A binder for this site on a RelE/ParE family toxin (type II toxin-antitoxin system) from a Hyphomicrobiales bacterium had to reconcile different kinds of chemistry. An extended strand offered backbone hydrogen bonds, while the helices beside it mixed aliphatic side chains with acidic and basic ones. Nothing was assayed: the structures, like every effect on binding, were a model's predictions.

Target sequence: MKVVLHPGVRSDLESILEWLASERPAAIEPLLRHIDEAIARLSAWPGVAPPVEFGSDIRVVALTRHPYRIFYRVARDAIQILHIRHTSRAPWEGGR

Starting antibody Fv: VH: QVQLQESGAEVMKPGASVKISCKATGYSRIISYVEWMKQRPGGGLEYIGEIQPQNGDAYYNEKFKGKATFTADTSSNTAYMQLSSLTSEDSAVYYCARTLILTDYWGQGTTLTVSS VL: DIELTQSPATLSVTPGDSVSLSCRASQSVSVLLHWYQQKSHEPPRLLIKYASILLSGIPSRFSGSGSGTDFTLSINSVETEDFGMYFCGQDKGGRSTFGGGTKLEIK

Co-folded model of the target and the binder:
Amino acid sequence: MKVVLHPGVRSDLESILEWLASERPAAIEPLLRHIDEAIARLSAWPGVAPPVEFGSDIRVVALTRHPYRIFYRVARDAIQILHIRHTSRAPWEGGR
Amino acid sequence: QVQLQESGAEVMKPGASVKISCKATGYSRIISYVEWMKQRPGGGLEYIGEIQPQNGDAYYNEKFKGKATFTADTSSNTAYMQLSSLTSEDSAVYYCARTLILTDYWGQGTTLTVSS
Amino acid sequence: DIELTQSPATLSVTPGDSVSLSCRASQSVSVLLHWYQQKSHEPPRLLIKYASILLSGIPSRFSGSGSGTDFTLSINSVETEDFGMYFCGQDKGGRSTFGGGTKLEIK
Repeated sequence: MKVVLHPGVRSDLESILEWLASERPAAIEPLLRHIDEAIARLSAWPGVAPPVEFGSDIRVVALTRHPYRIFYRVARDAIQILHIRHTSRAPWEGGR
Repeated sequence: QVQLQESGAEVMKPGASVKISCKATGYSRIISYVEWMKQRPGGGLEYIGEIQPQNGDAYYNEKFKGKATFTADTSSNTAYMQLSSLTSEDSAVYYCARTLILTDYWGQGTTLTVSS
Repeated sequence: DIELTQSPATLSVTPGDSVSLSCRASQSVSVLLHWYQQKSHEPPRLLIKYASILLSGIPSRFSGSGSGTDFTLSINSVETEDFGMYFCGQDKGGRSTFGGGTKLEIK
């Protein structure tokens, strides 16, 4: 399936990489690689991850070996990547 | 290894249009944008804009609105920039590059010469 | 847009000298500032990402430092292959900008 990035993804990654570059710079390249791998799997199997909550059209997948989750929506012909957030961050606040 | 291959050099007359291609090969980061830059002889890099290939969403630097138009073909992993109404001021080397928060891969450049 | 101002415009040095190149941003880019080398008739080559992280294959005589608005590229003991143009760049929010460049030339 086609992958579409919501503008929030760029902003999320800028914040994550700003923090990592200061605190754990060696984690940057593995994180980016694993994000790409996760999105590639979602493109192949869009329904593999559960909804963030019952009845939601928003799904969440946790990254292997990183404390981040990818939030996405399955549209007709595309996967919409909505956010990438740290697992300890506040609960999901809807499709924003 | 990711490589960006741009189309060959062009010699054009004033008033014509040209379409420059940028094909990516090798492993490509899915969450990235294609950006375009202009460099005149002896000059610095001017940002023209960028496109998200998956949905065609494009941003243009105000200086280049109406001059440049971006398109992309995800099936061939190729992005395009069309320059219209060419003048001698459009003579430059044009680069494509991949970016998200880091411009890490650059094409070899396309030299455009506009002469009467 | 975030303006990047590089100084000096030209550095004339002898091989073996150590040099520092400056890049100043008009507003904070945190550590999201990158350094490129460009030789005649070639595309830019990424040297340093995220202010201080050296790319694989780049000689250890290159280093970067800074955050926020003030950034430095240092070359310890310049070699003849190091002469050329050096640009800083930032790509925040899809609004890429580049500095005007510093030309490193042989004295």

The prefixes H: and L: denote the binder's heavy and light chains, and unprefixed residues belong to the target. Numbering is sequential along each chain.

In the starting model, CDR-H1 lay against V3, L5, D36, I39 and A40, CDR-H2 met the strand and R10, and CDR-H3 touched L13 and L17. The light chain covered helical residues from E14 to E29.

## Step 1: H:55 and L:92

Substituting N to E at position H:55 (CDR-H2) and K to N at position L:92 (CDR-L3) left the ranking essentially unchanged. H:N55 had rested on V4, whereas the glutamate only grazed H6 and Q80 in a shifted pose. L:92 stayed peripheral. Neither substitution was kept.

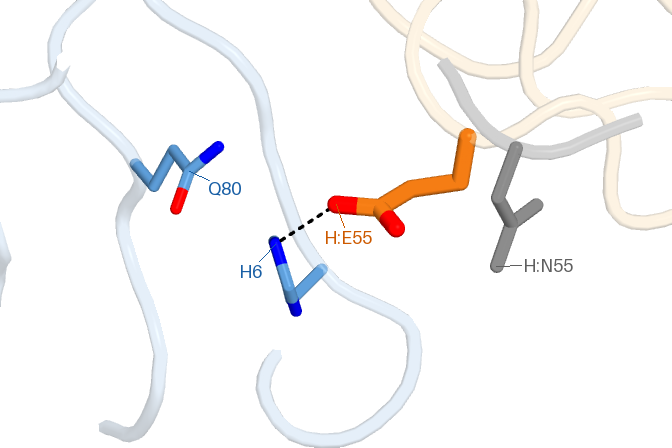
N to E at position H:55 near H6 and Q80, with the old binder overlaid on the new pose (old side chain gray, new orange, target residues blue). In every panel, a dashed line is a polar contact in that particular model; a bond that most other predictions lack is treated as absent in the text.

## Step 2: H:50 and L:50

With E to S at position H:50 (CDR-H2) and Y to A at position L:50 (CDR-L2), the design ranked level with the start, which was retained. The truncations removed the salt bridge to R10 and the tyrosine's contact with I28. New contacts, H:L102 with L32 and L:I53 with I28, may have compensated.

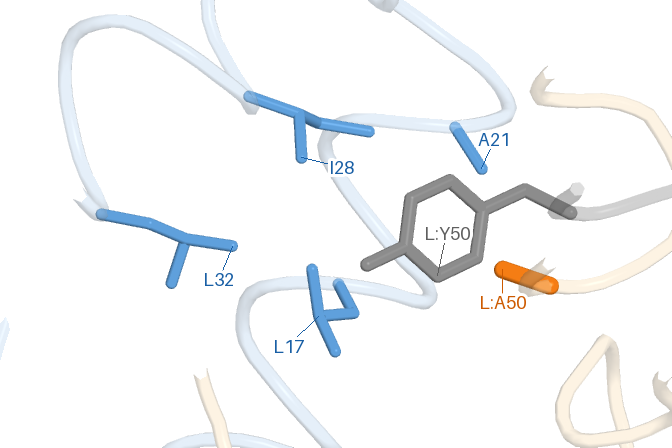
Y to A at position L:50, with L17, A21, I28 and L32.

## Step 3: H:29 and H:101

The pairing of R to K at position H:29 (CDR-H1) and I to G at position H:101 (CDR-H3) was predicted to bind worse and was dropped. Lysine kept the charge but not the salt bridge to D36, and glycine had no side chain to cover L17. Either loss could have been responsible.

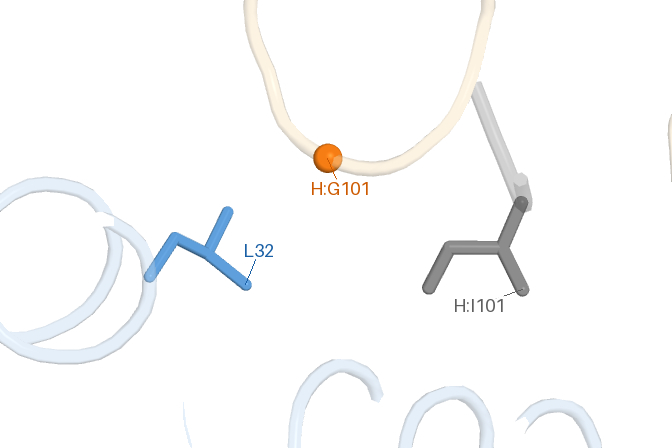
I to G at position H:101 near L32, with the old binder overlaid on the new pose.

## Step 4: H:30 and H:31

The modelled interface improved with I to L at positions H:30 and H:31, both in CDR-H1. H:30 traded V3, I39 and A40 for L32, I35 and D36, while H:31 let go of L5 and I39. H:S28 and the H:R29 backbone now hydrogen-bonded to D36, and the arginine lay against I39. Moving the side-chain branch away from the backbone perhaps let the loop settle along this helix. This became the best design so far.

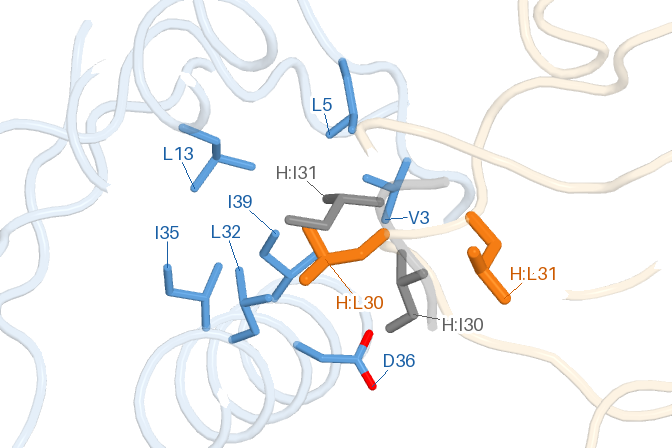
I to L at positions H:30 and H:31, with V3, L5, L13, L32, I35, D36 and I39.

## Step 5: H:30 and L:32

Little changed in rank after L to F at position H:30 and L to T at position L:32 (CDR-L1), so the step 4 design stood. In a shifted pose, CDR-H1 exchanged hydrogen bonds to D36 for backbone pairing with V3 and L5, apparently an even trade. Threonine lost the leucine's contacts with E14 and L17.

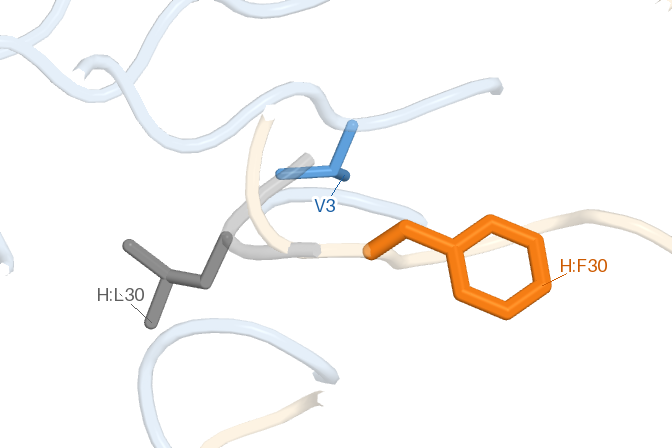
L to F at position H:30 near V3, with the old binder overlaid on the new pose.

## Step 6: L:50 and L:53

A design carrying Y to W at position L:50 and I to W at position L:53, both in CDR-L2, was inferior by the score and was discarded. L:W50 kept L17 and swapped I28 for L32, while L:W53 reached E29 and R33, where isoleucine had hardly touched the target. The pose moved, however, and H:S28 and the H:R29 backbone lost their bonds to D36. The bulky indoles may have displaced the heavy chain.

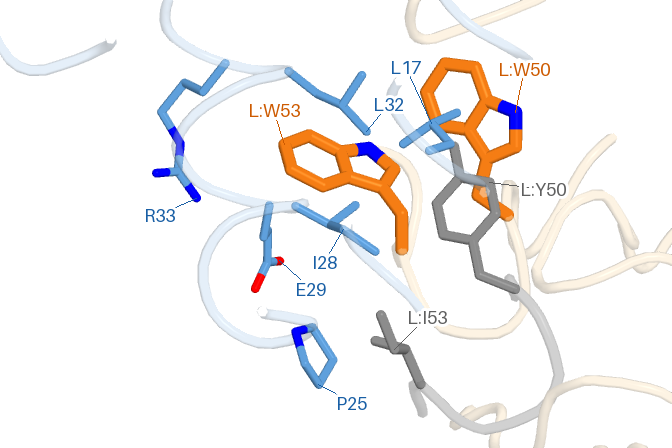
Y to W at position L:50 and I to W at position L:53, with L17, P25, I28, E29, L32 and R33.

## Step 7: H:29 and H:52

Combining R to F at position H:29 with Q to R at position H:52 (CDR-H2) made the modelled interface deteriorate sharply, and both were rejected. H:R29 had spanned V3, I39 and A40 and bonded to D36, but phenylalanine found no lasting contact in the altered pose. H:R52 preserved the hydrogen bond to the L5 backbone, which cast more suspicion on H:29.

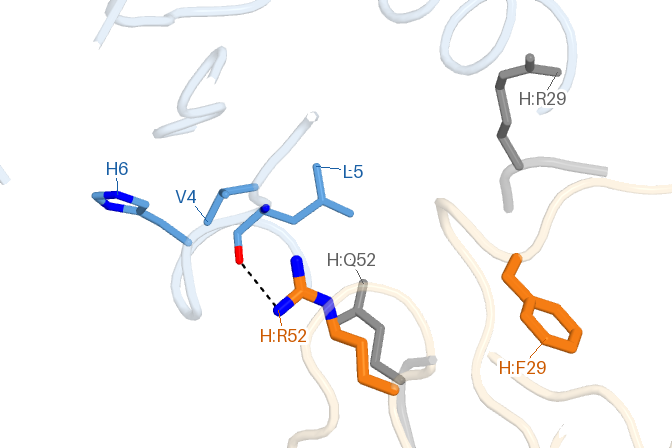
R to F at position H:29 and Q to R at position H:52, with V4, L5 and H6 and the old binder overlaid on the new pose.

## Step 8: H:50 and L:92

E to Y at position H:50, together with K to H at position L:92, ranked far worse and was not kept. The R10 salt bridge vanished, the pose shifted and CDR-H1 lost hydrogen bonds to D36, while L:92 remained marginal. Since serine at H:50 had been tolerated in step 2, the ring's bulk was a likelier cause than the missing charge alone.

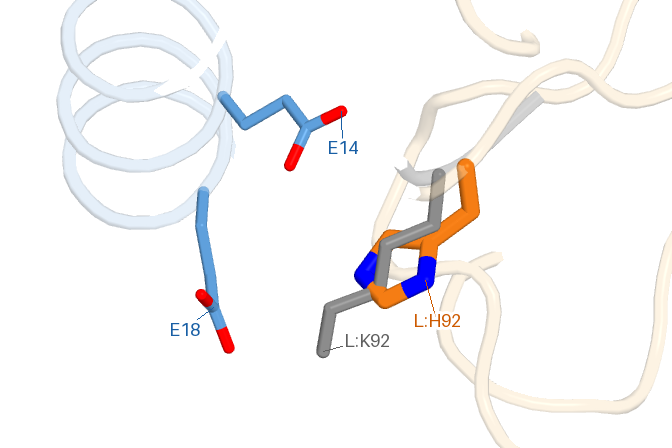
K to H at position L:92, with E14 and E18.

## Step 9: H:30 and H:52

The substitutions L to D at position H:30 and Q to Y at position H:52 were superior by the score, giving a new best design so far. Aspartate abandoned L32, I35 and D36 and only brushed V3. Tyrosine retained the bond to the L5 backbone and moved from V4 to P7, which H:Y33 also reached in the shifted pose. H:R29 regained its salt bridge to D36. Aromatic rings pack well against proline, a plausible benefit, although neither substitution was tested alone.

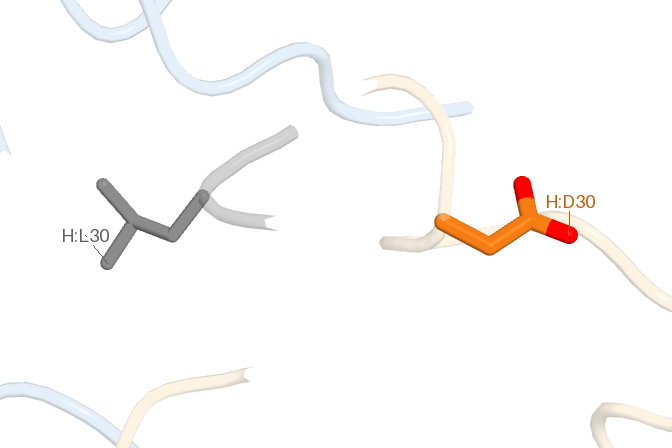
L to D at position H:30, with the old binder overlaid on the new pose and no target residue close enough to draw.

## Step 10: H:29 and H:32

Predicted binding was much worse with R to F at position H:29 and S to F at position H:32 (CDR-H1), and the step 9 design remained. Neither ring engaged the target steadily, although serine had at least skimmed L5. The arginine's contacts with V3, D36 and I39 disappeared, and the pose moved, taking both tyrosines off P7. As in step 7, phenylalanine seemed a poor replacement for a side chain that was both long and charged.

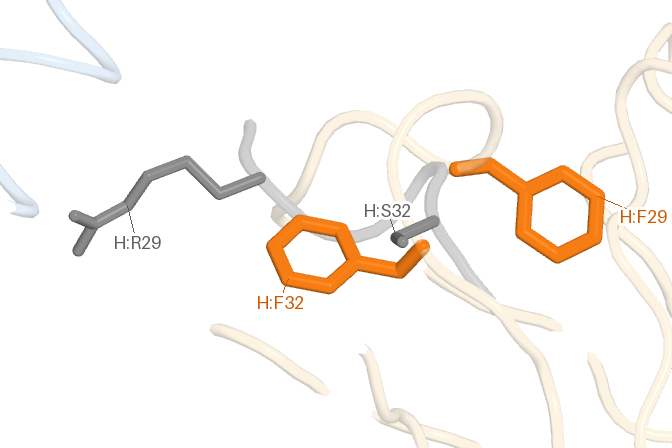
R to F at position H:29 and S to F at position H:32, with the old binder overlaid on the new pose and no target residue within drawing range.

## Step 11: H:100 and L:30

L to Y at position H:100 (CDR-H3) and S to N at position L:30 (CDR-L1) made no appreciable difference to the rank and were set aside. Tyrosine reached L5 where leucine had lacked a stable partner, and asparagine met E18 as serine had. The added contact brought no evident advantage.

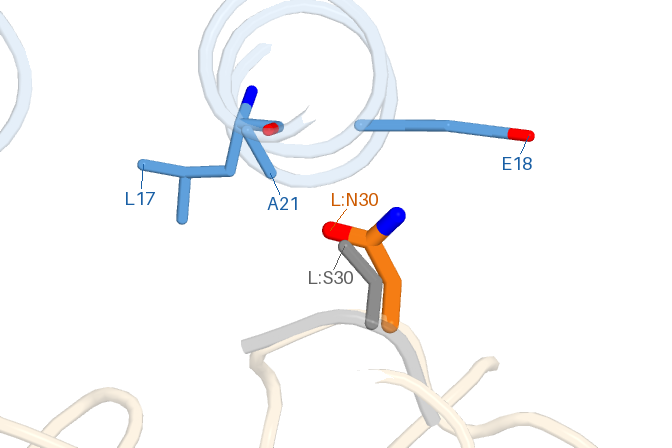
S to N at position L:30, with L17, E18 and A21.

## Step 12: H:31 and H:33

The design with L to F at position H:31 and Y to F at position H:33, both in CDR-H1, was comparable by the score and was not adopted. H:31 kept V4, released K2 and paired its backbone with V3 and L5. H:F33 still covered P7 and R10, suggesting that the hydroxyl was dispensable.

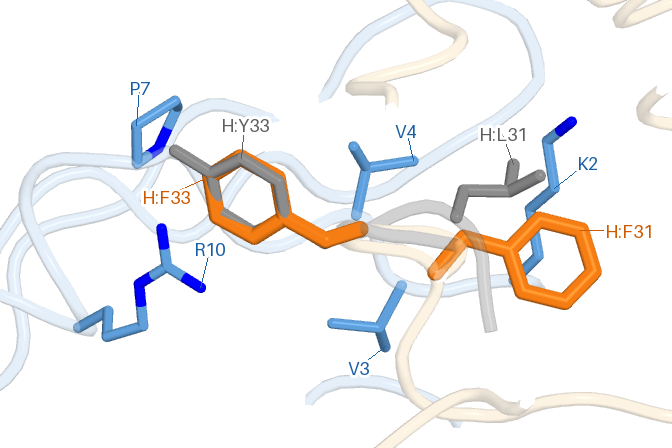
L to F at position H:31 and Y to F at position H:33, with K2, V3, V4, P7 and R10.

## Step 13: H:33 and L:32

Introducing Y to L at position H:33 and L to Y at position L:32 gave a far inferior score, and both were discarded. H:L33 held R10 but not P7, and H:Y52 lost its bond to L5. Where leucine had rested on E14, L:Y32 touched L17 and bonded to the backbone of E14 and E18. Yet L:S30 left E18 and L:G93 lost its bond to E14, so the larger ring may have crowded its neighbours away.

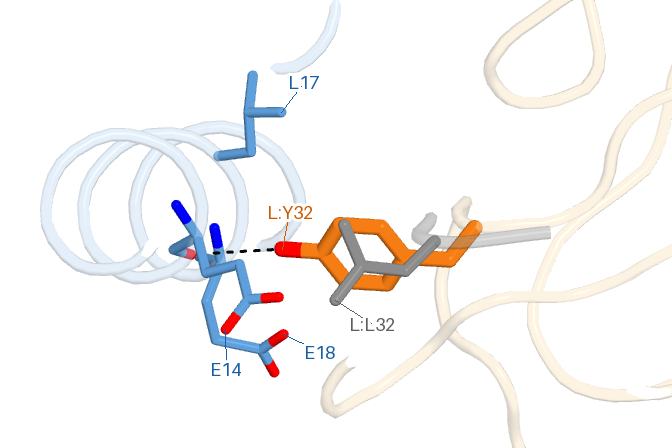
L to Y at position L:32, with E14, L17 and E18.

## Step 14: H:33 and H:100

Y to V at position H:33 with L to F at position H:100 ranked about equal to the best design so far, which was retained. Valine lost P7 and scarcely reached R10, and the D36 salt bridge and H:Y52 hydrogen bond also disappeared. Unlike leucine, H:F100 settled against V3, L5 and I39, perhaps offsetting these losses.

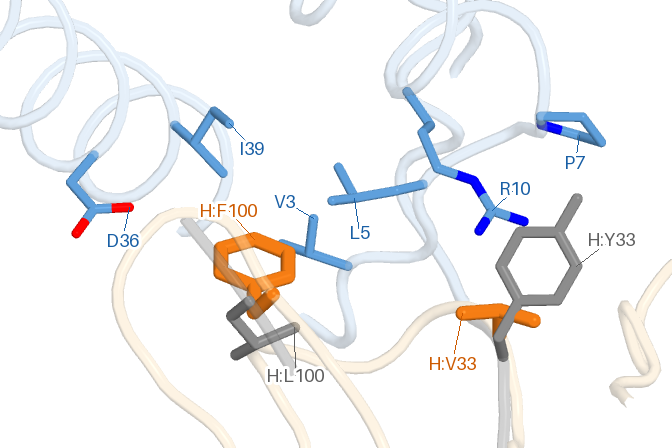
L to F at position H:100 and Y to V at position H:33, with V3, L5, P7, R10, D36 and I39.

## Step 15: H:31 and L:54

The modelled interface held steady after L to M at position H:31 and L to I at position L:54 (CDR-L2), and neither was carried forward. H:31 exchanged contact with K2 and V4 for a backbone bond to V3. L:54 still bonded to R33 through its backbone, an interaction needing no particular side chain.

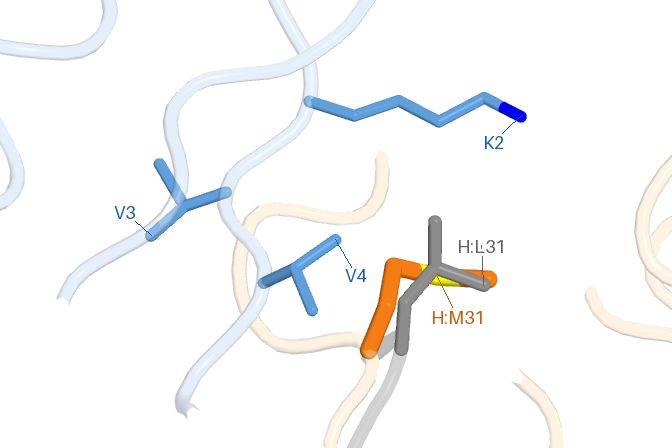
L to M at position H:31, with K2, V3 and V4.

## The resulting design

The step 9 design was the best overall. It carried I to D at position H:30, I to L at position H:31 and Q to Y at position H:52, and it ranked better than the start, with a confidently predicted interface.

Final sequence: VH: QVQLQESGAEVMKPGASVKISCKATGYSRDLSYVEWMKQRPGGGLEYIGEIYPQNGDAYYNEKFKGKATFTADTSSNTAYMQLSSLTSEDSAVYYCARTLILTDYWGQGTTLTVSS VL: DIELTQSPATLSVTPGDSVSLSCRASQSVSVLLHWYQQKSHEPPRLLIKYASILLSGIPSRFSGSGSGTDFTLSINSVETEDFGMYFCGQDKGGRSTFGGGTKLEIK

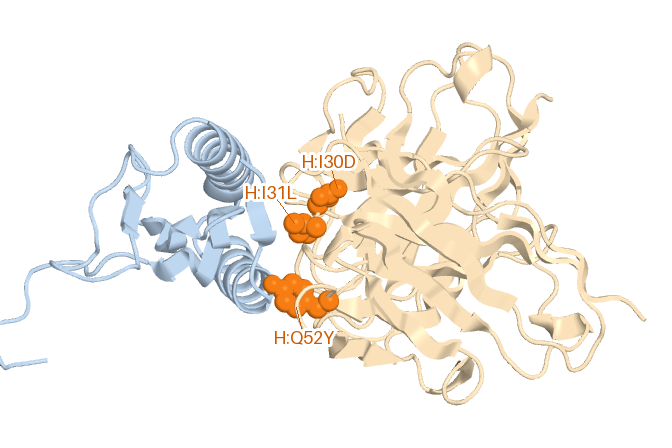
The whole final complex, with the target pale blue, the binder pale orange and side chains that differ from the start as orange spheres.

Because substitutions came in pairs, preferences at single positions remained inferences. The predictions favored arginine at H:29, lying across V3 and I39 and pairing with D36; every design that replaced it ranked worse. They also favored tyrosine at H:52 and an aromatic ring at H:33 around P7, although valine at H:33 was tolerated alongside H:F100. Glutamate at H:50 complemented R10 without appearing essential. H:I101, H:L102 and L:Y50 supplied hydrophobic cover for L32, and the modestly sized L:S30, L:V31 and L:L32 fitted against E18, A21 and E14. H:30, H:31 and H:100 accepted varied side chains.

The predictions disfavored designs with phenylalanine at H:29 or H:32, tyrosine at H:50 or L:32, paired tryptophans in CDR-L2, or lysine at H:29 combined with glycine at H:101. On the whole, they favored adding bulk only where the neighbouring loops could keep their hold on the strand and helices.